Side-chain changes at a modelled nanobody interface with Ngar_c17860

The target was the archaeal protein Ngar_c17860, with the sequence: MNCRVLISDSEGAELVRLARKAVETYLRESVIIQPEQDAGRAAGVFVTLNYLTRNKEEHLRGCIGFPLPEKELYQSVVEAAIAAATEDPRFPPVDKQELDSIIFEVSVLTPPEEIRTKSAADYRKEIKIGRDGLVLRWRYGSGLLLPQVPVELKWNVDQYLANICYKAGAPADAWLDPASKLYRFQAIVFKEVEPRGKVTRLEL

The starting binder was a nanobody of 116 residues: EVQLVESGGGLVQPGRSLTLSCAASGFSFSDSSLGWYRQAPGKQRELVAAIVGTNTQYADSVKGRFTISRDNAKNSIYLQMNSLRPEDTALYYCAALDDFTGHIYWGQGTQVTVSS

Here is the predicted structure of the unmutated complex.
Amino acid sequence: MNCRVLISDSEGAELVRLARKAVETYLRESVIIQPEQDAGRAAGVFVTLNYLTRNKEEHLRGCIGFPLPEKELYQSVVEAAIAAATEDPRFPPVDKQELDSIIFEVSVLTPPEEIRTKSAADYRKEIKIGRDGLVLRWRYGSGLLLPQVPVELKWNVDQYLANICYKAGAPADAWLDPASKLYRFQAIVFKEVEPRGKVTRLEL
Amino acid sequence: EVQLVESGGGLVQPGRSLTLSCAASGFSFSDSSLGWYRQAPGKQRELVAAIVGTNTQYADSVKGRFTISRDNAKNSIYLQMNSLRPEDTALYYCAALDDFTGHIYWGQGTQVTVSS
Repeated sequence: MNCRVLISDSEGAELVRLARKAVETYLRESVIIQPEQDAGRAAGVFVTLNYLTRNKEEHLRGCIGFPLPEKELYQSVVEAAIAAATEDPRFPPVDKQELDSIIFEVSVLTPPEEIRTKSAADYRKEIKIGRDGLVLRWRYGSGLLLPQVPVELKWNVDQYLANICYKAGAPADAWLDPASKLYRFQAIVFKEVEPRGKVTRLEL
Repeated sequence: EVQLVESGGGLVQPGRSLTLSCAASGFSFSDSSLGWYRQAPGKQRELVAAIVGTNTQYADSVKGRFTISRDNAKNSIYLQMNSLRPEDTALYYCAALDDFTGHIYWGQGTQVTVSS
């Protein structure tokens, strides 16, 4: 898969451990760490925190990201991790005592690539549910949906296309307009098996 | 391009009221968790009020005094601030979180100063 070529398992483990260290240092010392690593490239990232209950159930505790590749990879992970822990409006800020019960997950987005087709109707054939995230750019805006969204909501490709248009502030059929551009990307996901534990690559 | 623009900040006397507004363009609030945050000098940014689904939430320090609301037709949210105190002095930001993607959008902030 193209995703494996971009990020090794070793680098994925580094990113997850960096995310945890960034939050720990911020909560304990009020310091934003500067990563020692530099991937030499920008990447879109999301950091997801899940609270692990005594019954081994995982519950969302925070999830913030920067989907466009505008900042260097390691710096983006630090910023997204701290934001996920402290600035997600759905949850109170993470307390440092909670960190032993939190599983860290980092998603790295592949660079968006324009889907080139002979006709707009062929987009249906090029998009794979469970593989592809989408970006739509149209005359008056843009929108993004992560690859897990249509899986979780059980959308077919037509529903996915309509909803990326809605995300972009567009009519549901804006993806048919020749002036619109549709891009696909994938997410490479690395996650702790348990709090502070081994990091594994997840397949979507 | 997504923009969130706050307005309505200013200098007010203690005990008075102020309404902050945040308008969005390039983005629909209808699928988002929405919040007002504030940052006083030398302090970390804190959530003041949020709309999550159909529920509103407030920081304890403002409960009973502040009210968050939204107007989906104007793609806007508001913060009504009553009985203002000097400790409410801060730069106030609106934010919108896309619940499905985790992407958070921030405004530039509007200053509220409560002083005699």

The site combined a largely nonpolar surface on the target's strands (F46, C63 to F66, L144 and L145) with a stretch from E87 to P93 that mixed charges and prolines. Helices supplied V149, L153, Y166 and K167. The nanobody met this site mainly through CDR3, while its framework residues Y37, R45 and W106 gathered around target E87. Residues are numbered sequentially along each chain, not by an antibody convention.

All structures and binding changes described here were computed rather than measured. Each candidate was made from, and compared with, the best design up to that point, called the baseline.

With the CDR3 mutation H103K, predicted binding deteriorated. The histidine had rested against target F46 and P67, and the variant could not be placed reliably on the target. A flexible, charged lysine was probably a poor substitute for a flat ring on this nonpolar patch.

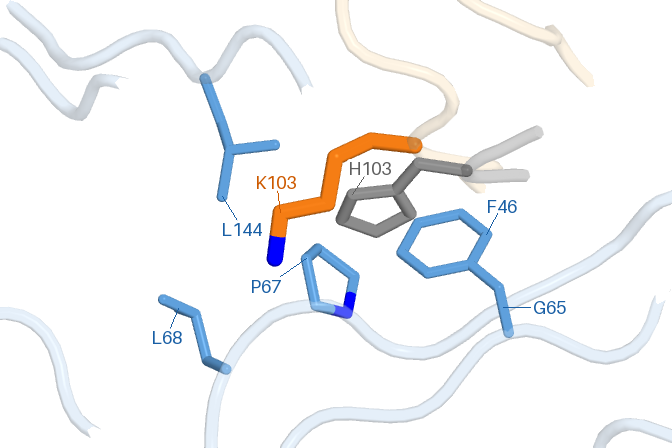
H103K overlaid on the earlier pose, with the old side chain gray, the new one orange, and target residues including F46 and P67 blue. These views use one predicted model apiece and draw its polar contacts as dashes; some don't hold up in repeat predictions, and the text doesn't count them.

In silico, D99G lowered affinity sharply. D99 in CDR3 had hydrogen-bonded to target R90 through its backbone. Glycine retains those backbone atoms, yet no dependable complex emerged, suggesting that the aspartate side chain contributed to loop shape or local charge.

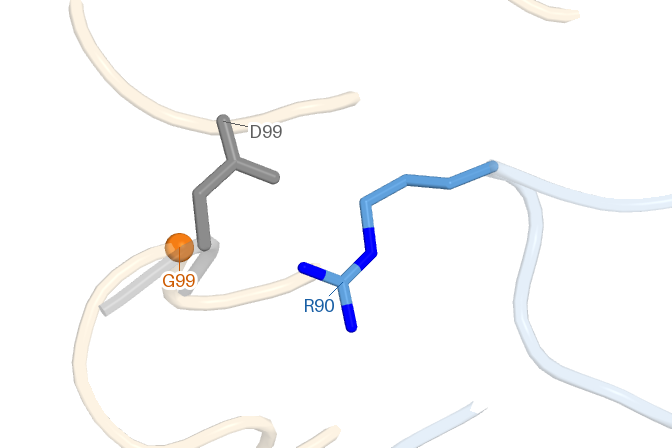
D99G overlaid on the earlier pose, beside target R90.

The D99Y substitution was also predicted to reduce affinity greatly, and it left the binding mode uncertain. A large ring served no better than glycine near target R90, perhaps because both removed a negative charge.

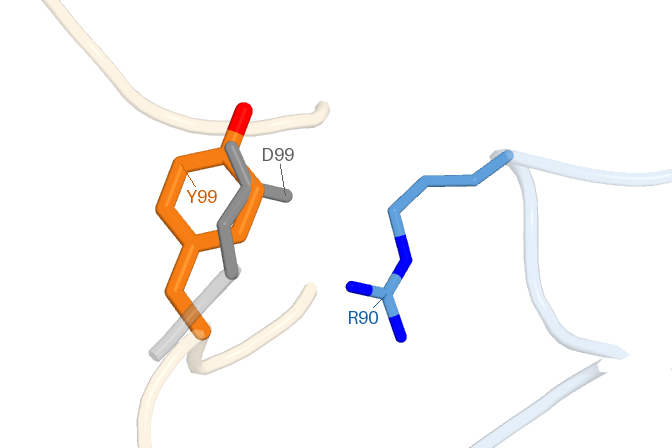
D99Y overlaid on the earlier pose, beside target R90.

The variant combining S33D in CDR1 with A50G in CDR2 was expected to bind far less tightly than the baseline. Both original residues had only grazed target P89, with S33 also near R90, and the new arrangement was unresolved. Such light contacts did not explain the loss, and neither mutation could be singled out.

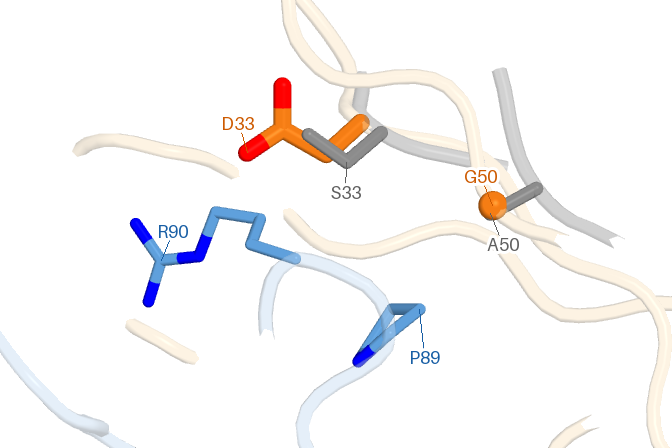
S33D and A50G near target P89 and R90.

The next candidate carried I104T in CDR3, which hurt predicted binding severely. Isoleucine had lain against target I64, whereas the threonine variant had no trustworthy placement. A smaller, more polar side chain plausibly spoiled the fit of this hydrophobic pair.

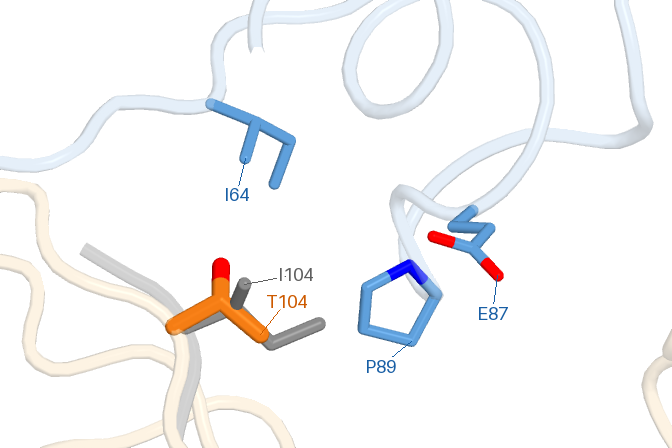
I104T overlaid on the earlier pose, with target I64, E87 and P89.

After S30R in CDR1, modelled binding remained comparable. The serine's hydrogen bond to target Y166 disappeared, and arginine found no lasting partner. That bond therefore seemed dispensable, but without a gain the mutation was not carried forward.

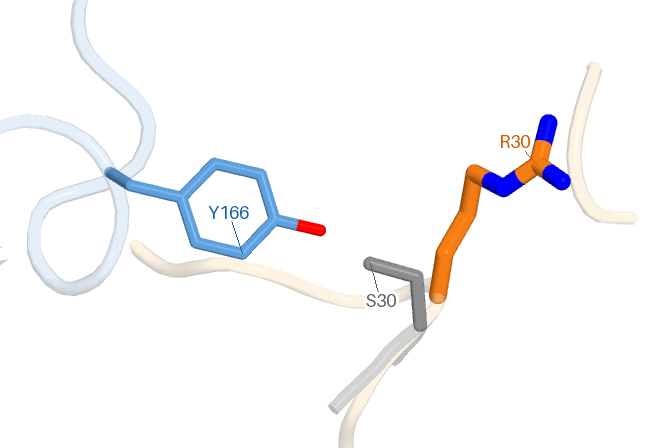
S30R near target Y166.

By computation, D99S caused a large fall in affinity and gave no well-defined complex. Serine is small and polar, so these properties alone appeared insufficient. The result again fitted a need for aspartate's charge or particular geometry near the basic target residues R90 and K167.

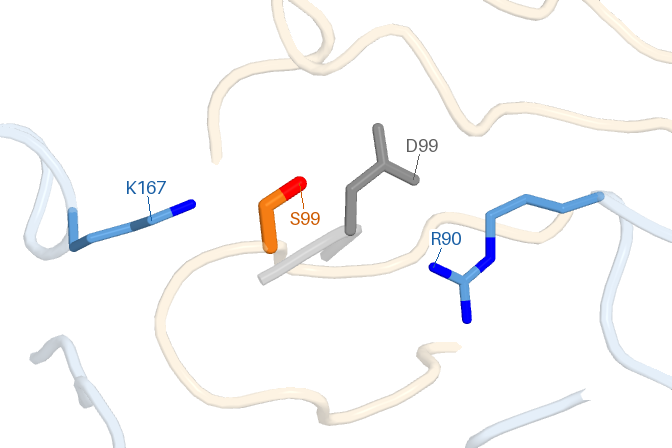
D99S overlaid on the earlier pose, with target R90 and K167.

The F100W substitution in CDR3 was about neutral with respect to predicted affinity. Phenylalanine had touched target V149 and L153. Tryptophan kept L153 but exchanged V149 for K167, while binder L97 gained contact with target I64. The patch apparently accepted either aromatic ring, and the baseline kept F100.

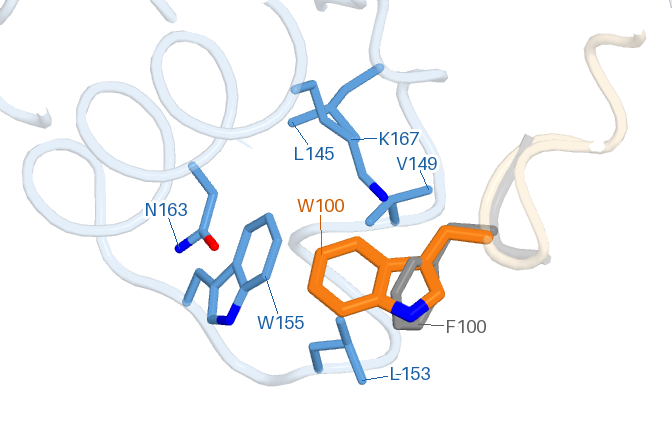
F100W among target residues including V149, L153 and K167.

The L97T variant was expected to bind less tightly than the baseline. This CDR3 leucine had packed against target P89 and R90, and the threonine's contacts could not be established. A shorter, polar residue may have covered the proline ring and the arginine's aliphatic stem less well.

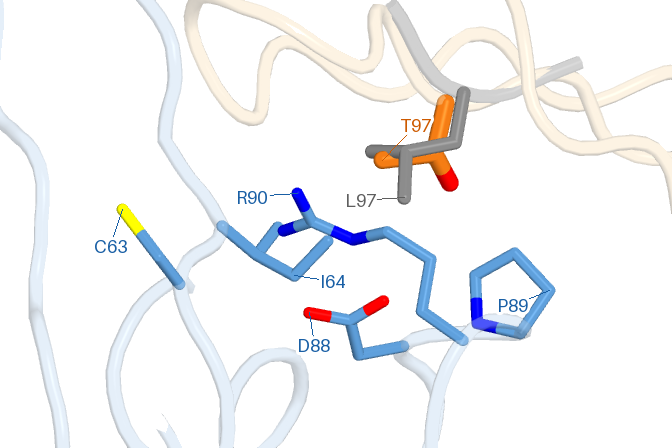
L97T with target residues including I64, P89 and R90.

Next came S33Q in CDR1, which greatly weakened predicted binding. The serine had only brushed target P89 and R90, and the glutamine variant did not settle into a credible position. The old contacts alone did not account for this, but there may have been little room for a longer side chain.

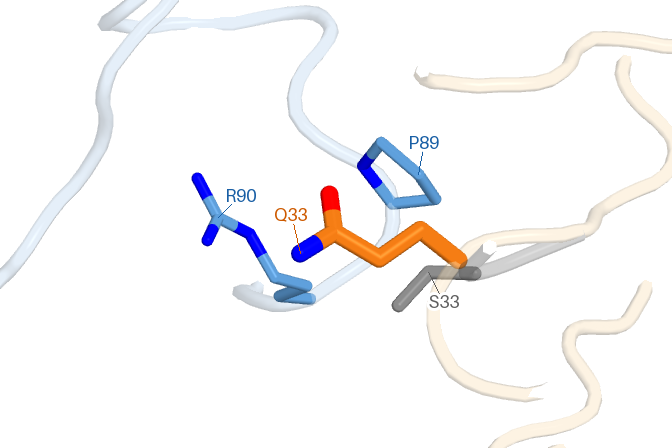
S33Q overlaid on the earlier pose, near target P89 and R90.

Another candidate paired S30R with L97T, and its computed binding deteriorated. It replaced the residues contacting target Y166, P89 and R90, and its position on the target was doubtful. Since S30R alone had been neutral and L97T alone unfavorable, losing the leucine was the likelier cause.

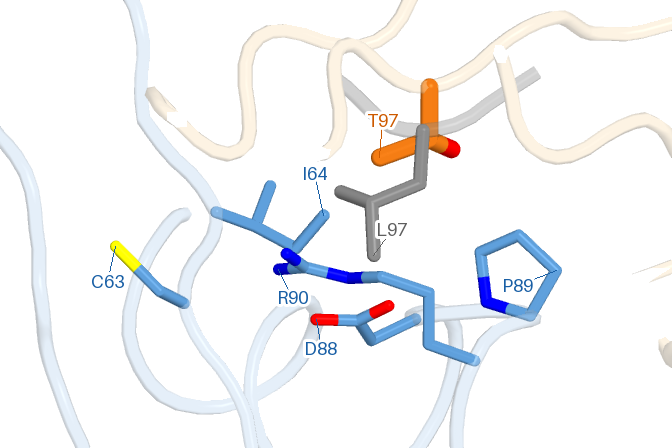
L97T in the double variant, with target residues including P89 and R90.

In silico, S33L together with T101I lowered affinity greatly. Binder S33 had lain at the edge of target P89 and R90, while T101 in CDR3 had contacted target F46, L144 and L146. No reliable complex was obtained. The two effects could not be separated, although the result was consistent with limited room at position 33.

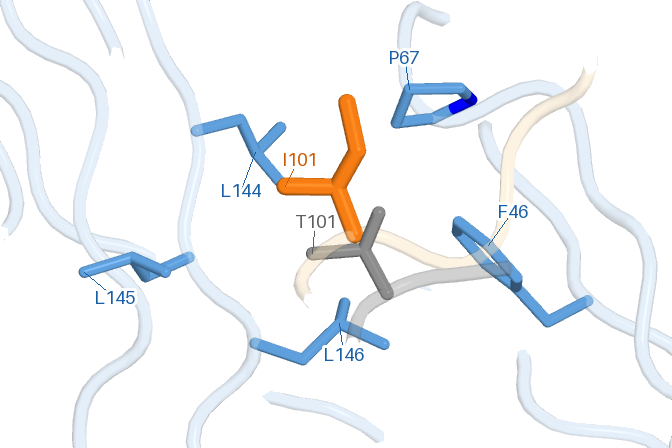
T101I overlaid on the earlier pose, with target residues including F46, L144 and L146.

The I104Y substitution was predicted to reduce affinity severely. Tyrosine replaced the isoleucine that had met target I64, and its own contacts remained uncertain. Taken with I104T, this suggested that the position favored a medium-sized aliphatic side chain over either a small polar one or a bulky ring.

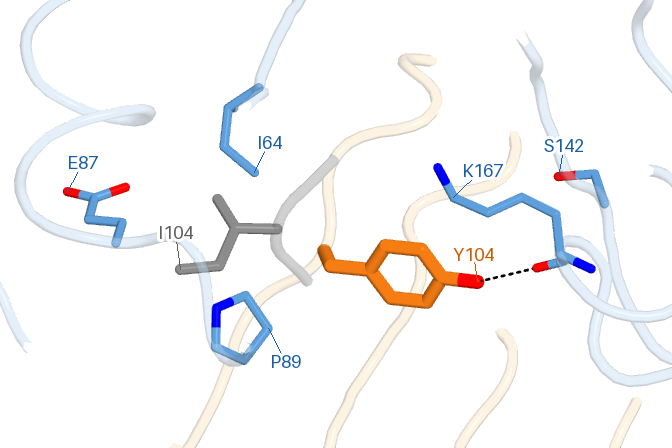
I104Y with target residues including I64, E87 and P89.

The G102N variant was expected to bind more tightly than the baseline, and it replaced the starting design in that role. This CDR3 position kept its main-chain hydrogen bond with the backbone of target G65, while the asparagine added packing against target C63 and a hydrogen bond to R90. It seemed to fill space that glycine had left empty.

The surroundings adjusted as well. Binder A50, L97 and H103 gained contacts with target P89, I64 and F66, respectively, whereas binder D99 lost its backbone bond to target R90 and T101 lost touch with target L146.

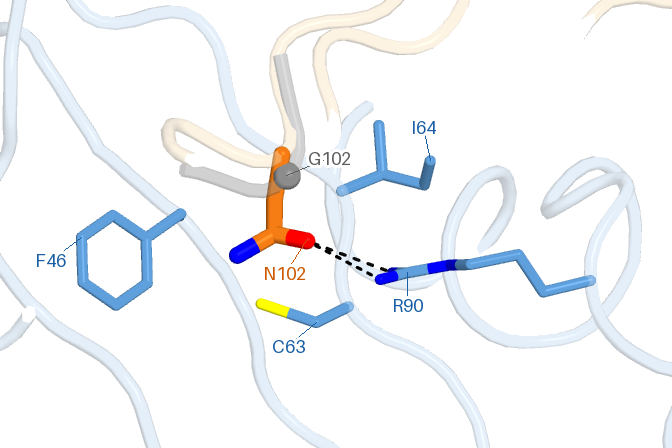
G102N with target F46, C63, I64 and R90.

The following candidate added Q57W in CDR2 and T101Y in CDR3, which together helped predicted binding and were both carried forward. Position 57 traded a hydrogen bond to the backbone of target P89 for contact with P92 and P93, a plausible match because aromatic rings stack well on prolines. Position 101 shifted from target L144 to P67 and K167. Binder H103 also gained a hydrogen bond to the backbone of target G65, and I104 reached target E87. Neither mutation was tested alone, so the credit belonged to the pair.

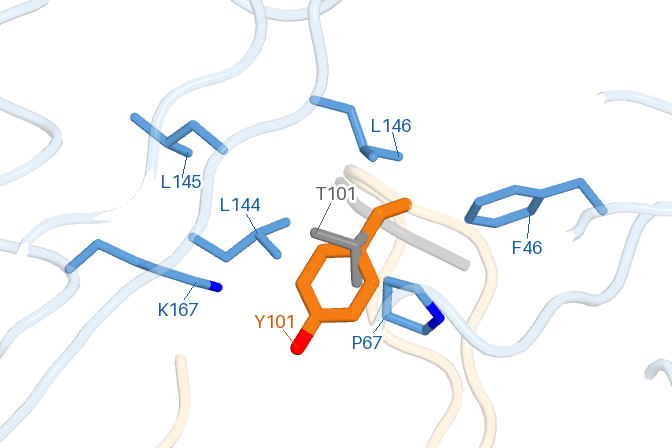
T101Y with target residues including P67, L144 and K167.

After Y101N, modelled binding improved greatly, and this candidate became the baseline. The tyrosine's contacts with target P67 and K167 gave way to hydrogen bonds with the backbone of L144 and L146, along with packing against L144. Although these target residues are hydrophobic, their main chain offered polar partners. A short amide probably matched those groups in a way that threonine and tyrosine had not, and that isoleucine could not.

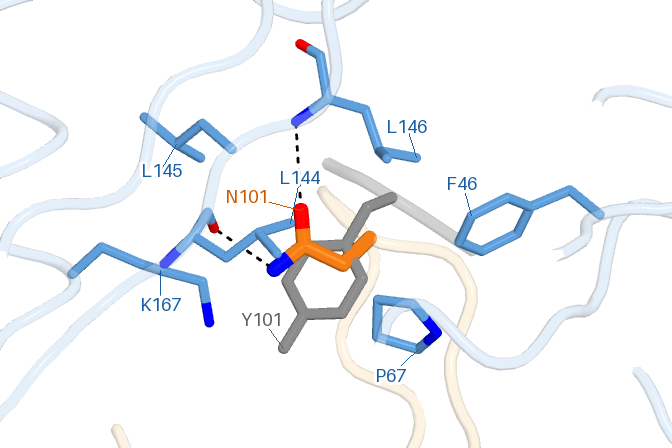
Y101N with target residues including P67, L144, L146 and K167.

By computation, the CDR3 mutations D98G and F100K together lowered affinity sharply. D98 had formed a salt bridge with target K167, and F100 had covered target L145, V149 and L153. The nanobody now adopted a different pose, with G98 only skimming target H59 and L60, and K100 scarcely reaching target E58. Removing an ion pair and placing a charge on a nonpolar patch could each have disfavored the earlier arrangement, and neither mutation was kept.

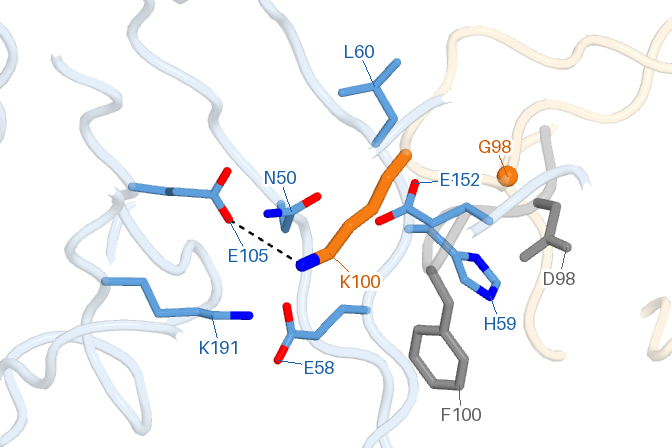
F100K and D98G, with the old binder overlaid on the new pose beside target residues including E58, H59 and L60.

The best design overall carried Q57W, T101N (reached through tyrosine) and G102N. It was predicted to bind far better than the starting nanobody, with a confidently modelled interface. Its sequence was: EVQLVESGGGLVQPGRSLTLSCAASGFSFSDSSLGWYRQAPGKQRELVAAIVGTNTWYADSVKGRFTISRDNAKNSIYLQMNSLRPEDTALYYCAALDDFNNHIYWGQGTQVTVSS

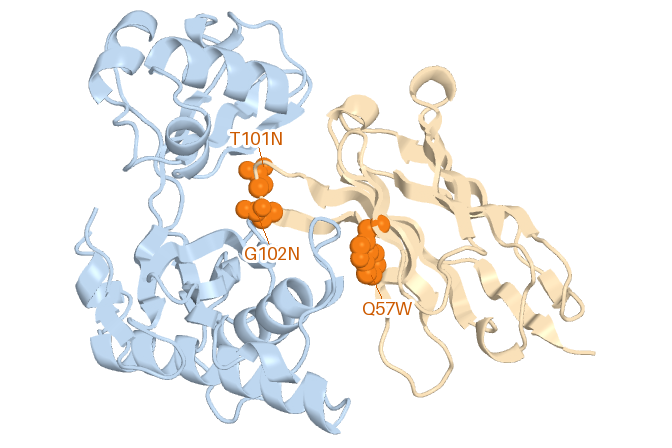
The final complex, with the target pale blue, the binder pale orange, and the side chains that differ from the start as orange spheres.

The predictions favored a CDR3 that paired with the target's backbone as well as covering its nonpolar side chains. Asparagine suited binder position 101, facing the main chain of target L144 and L146, and position 102, between target G65 and R90. Around these, the preferred binder residues were histidine at 103 against target F66 and P67, an aromatic ring at 100 near target L153, and aliphatic side chains at 97 and 104 against target P89 and I64. Binder D98 paired with target K167, and framework Y37, R45 and W106 held target E87, although none of these was tested individually. Tryptophan at 57 lay against target P92 and P93, with its benefit shown only as part of a pair. The models disfavored replacing binder D99, enlarging S33, putting threonine at 97 or 104, tyrosine at 104 or lysine at 103, and giving up the acid at 98 together with the ring at 100.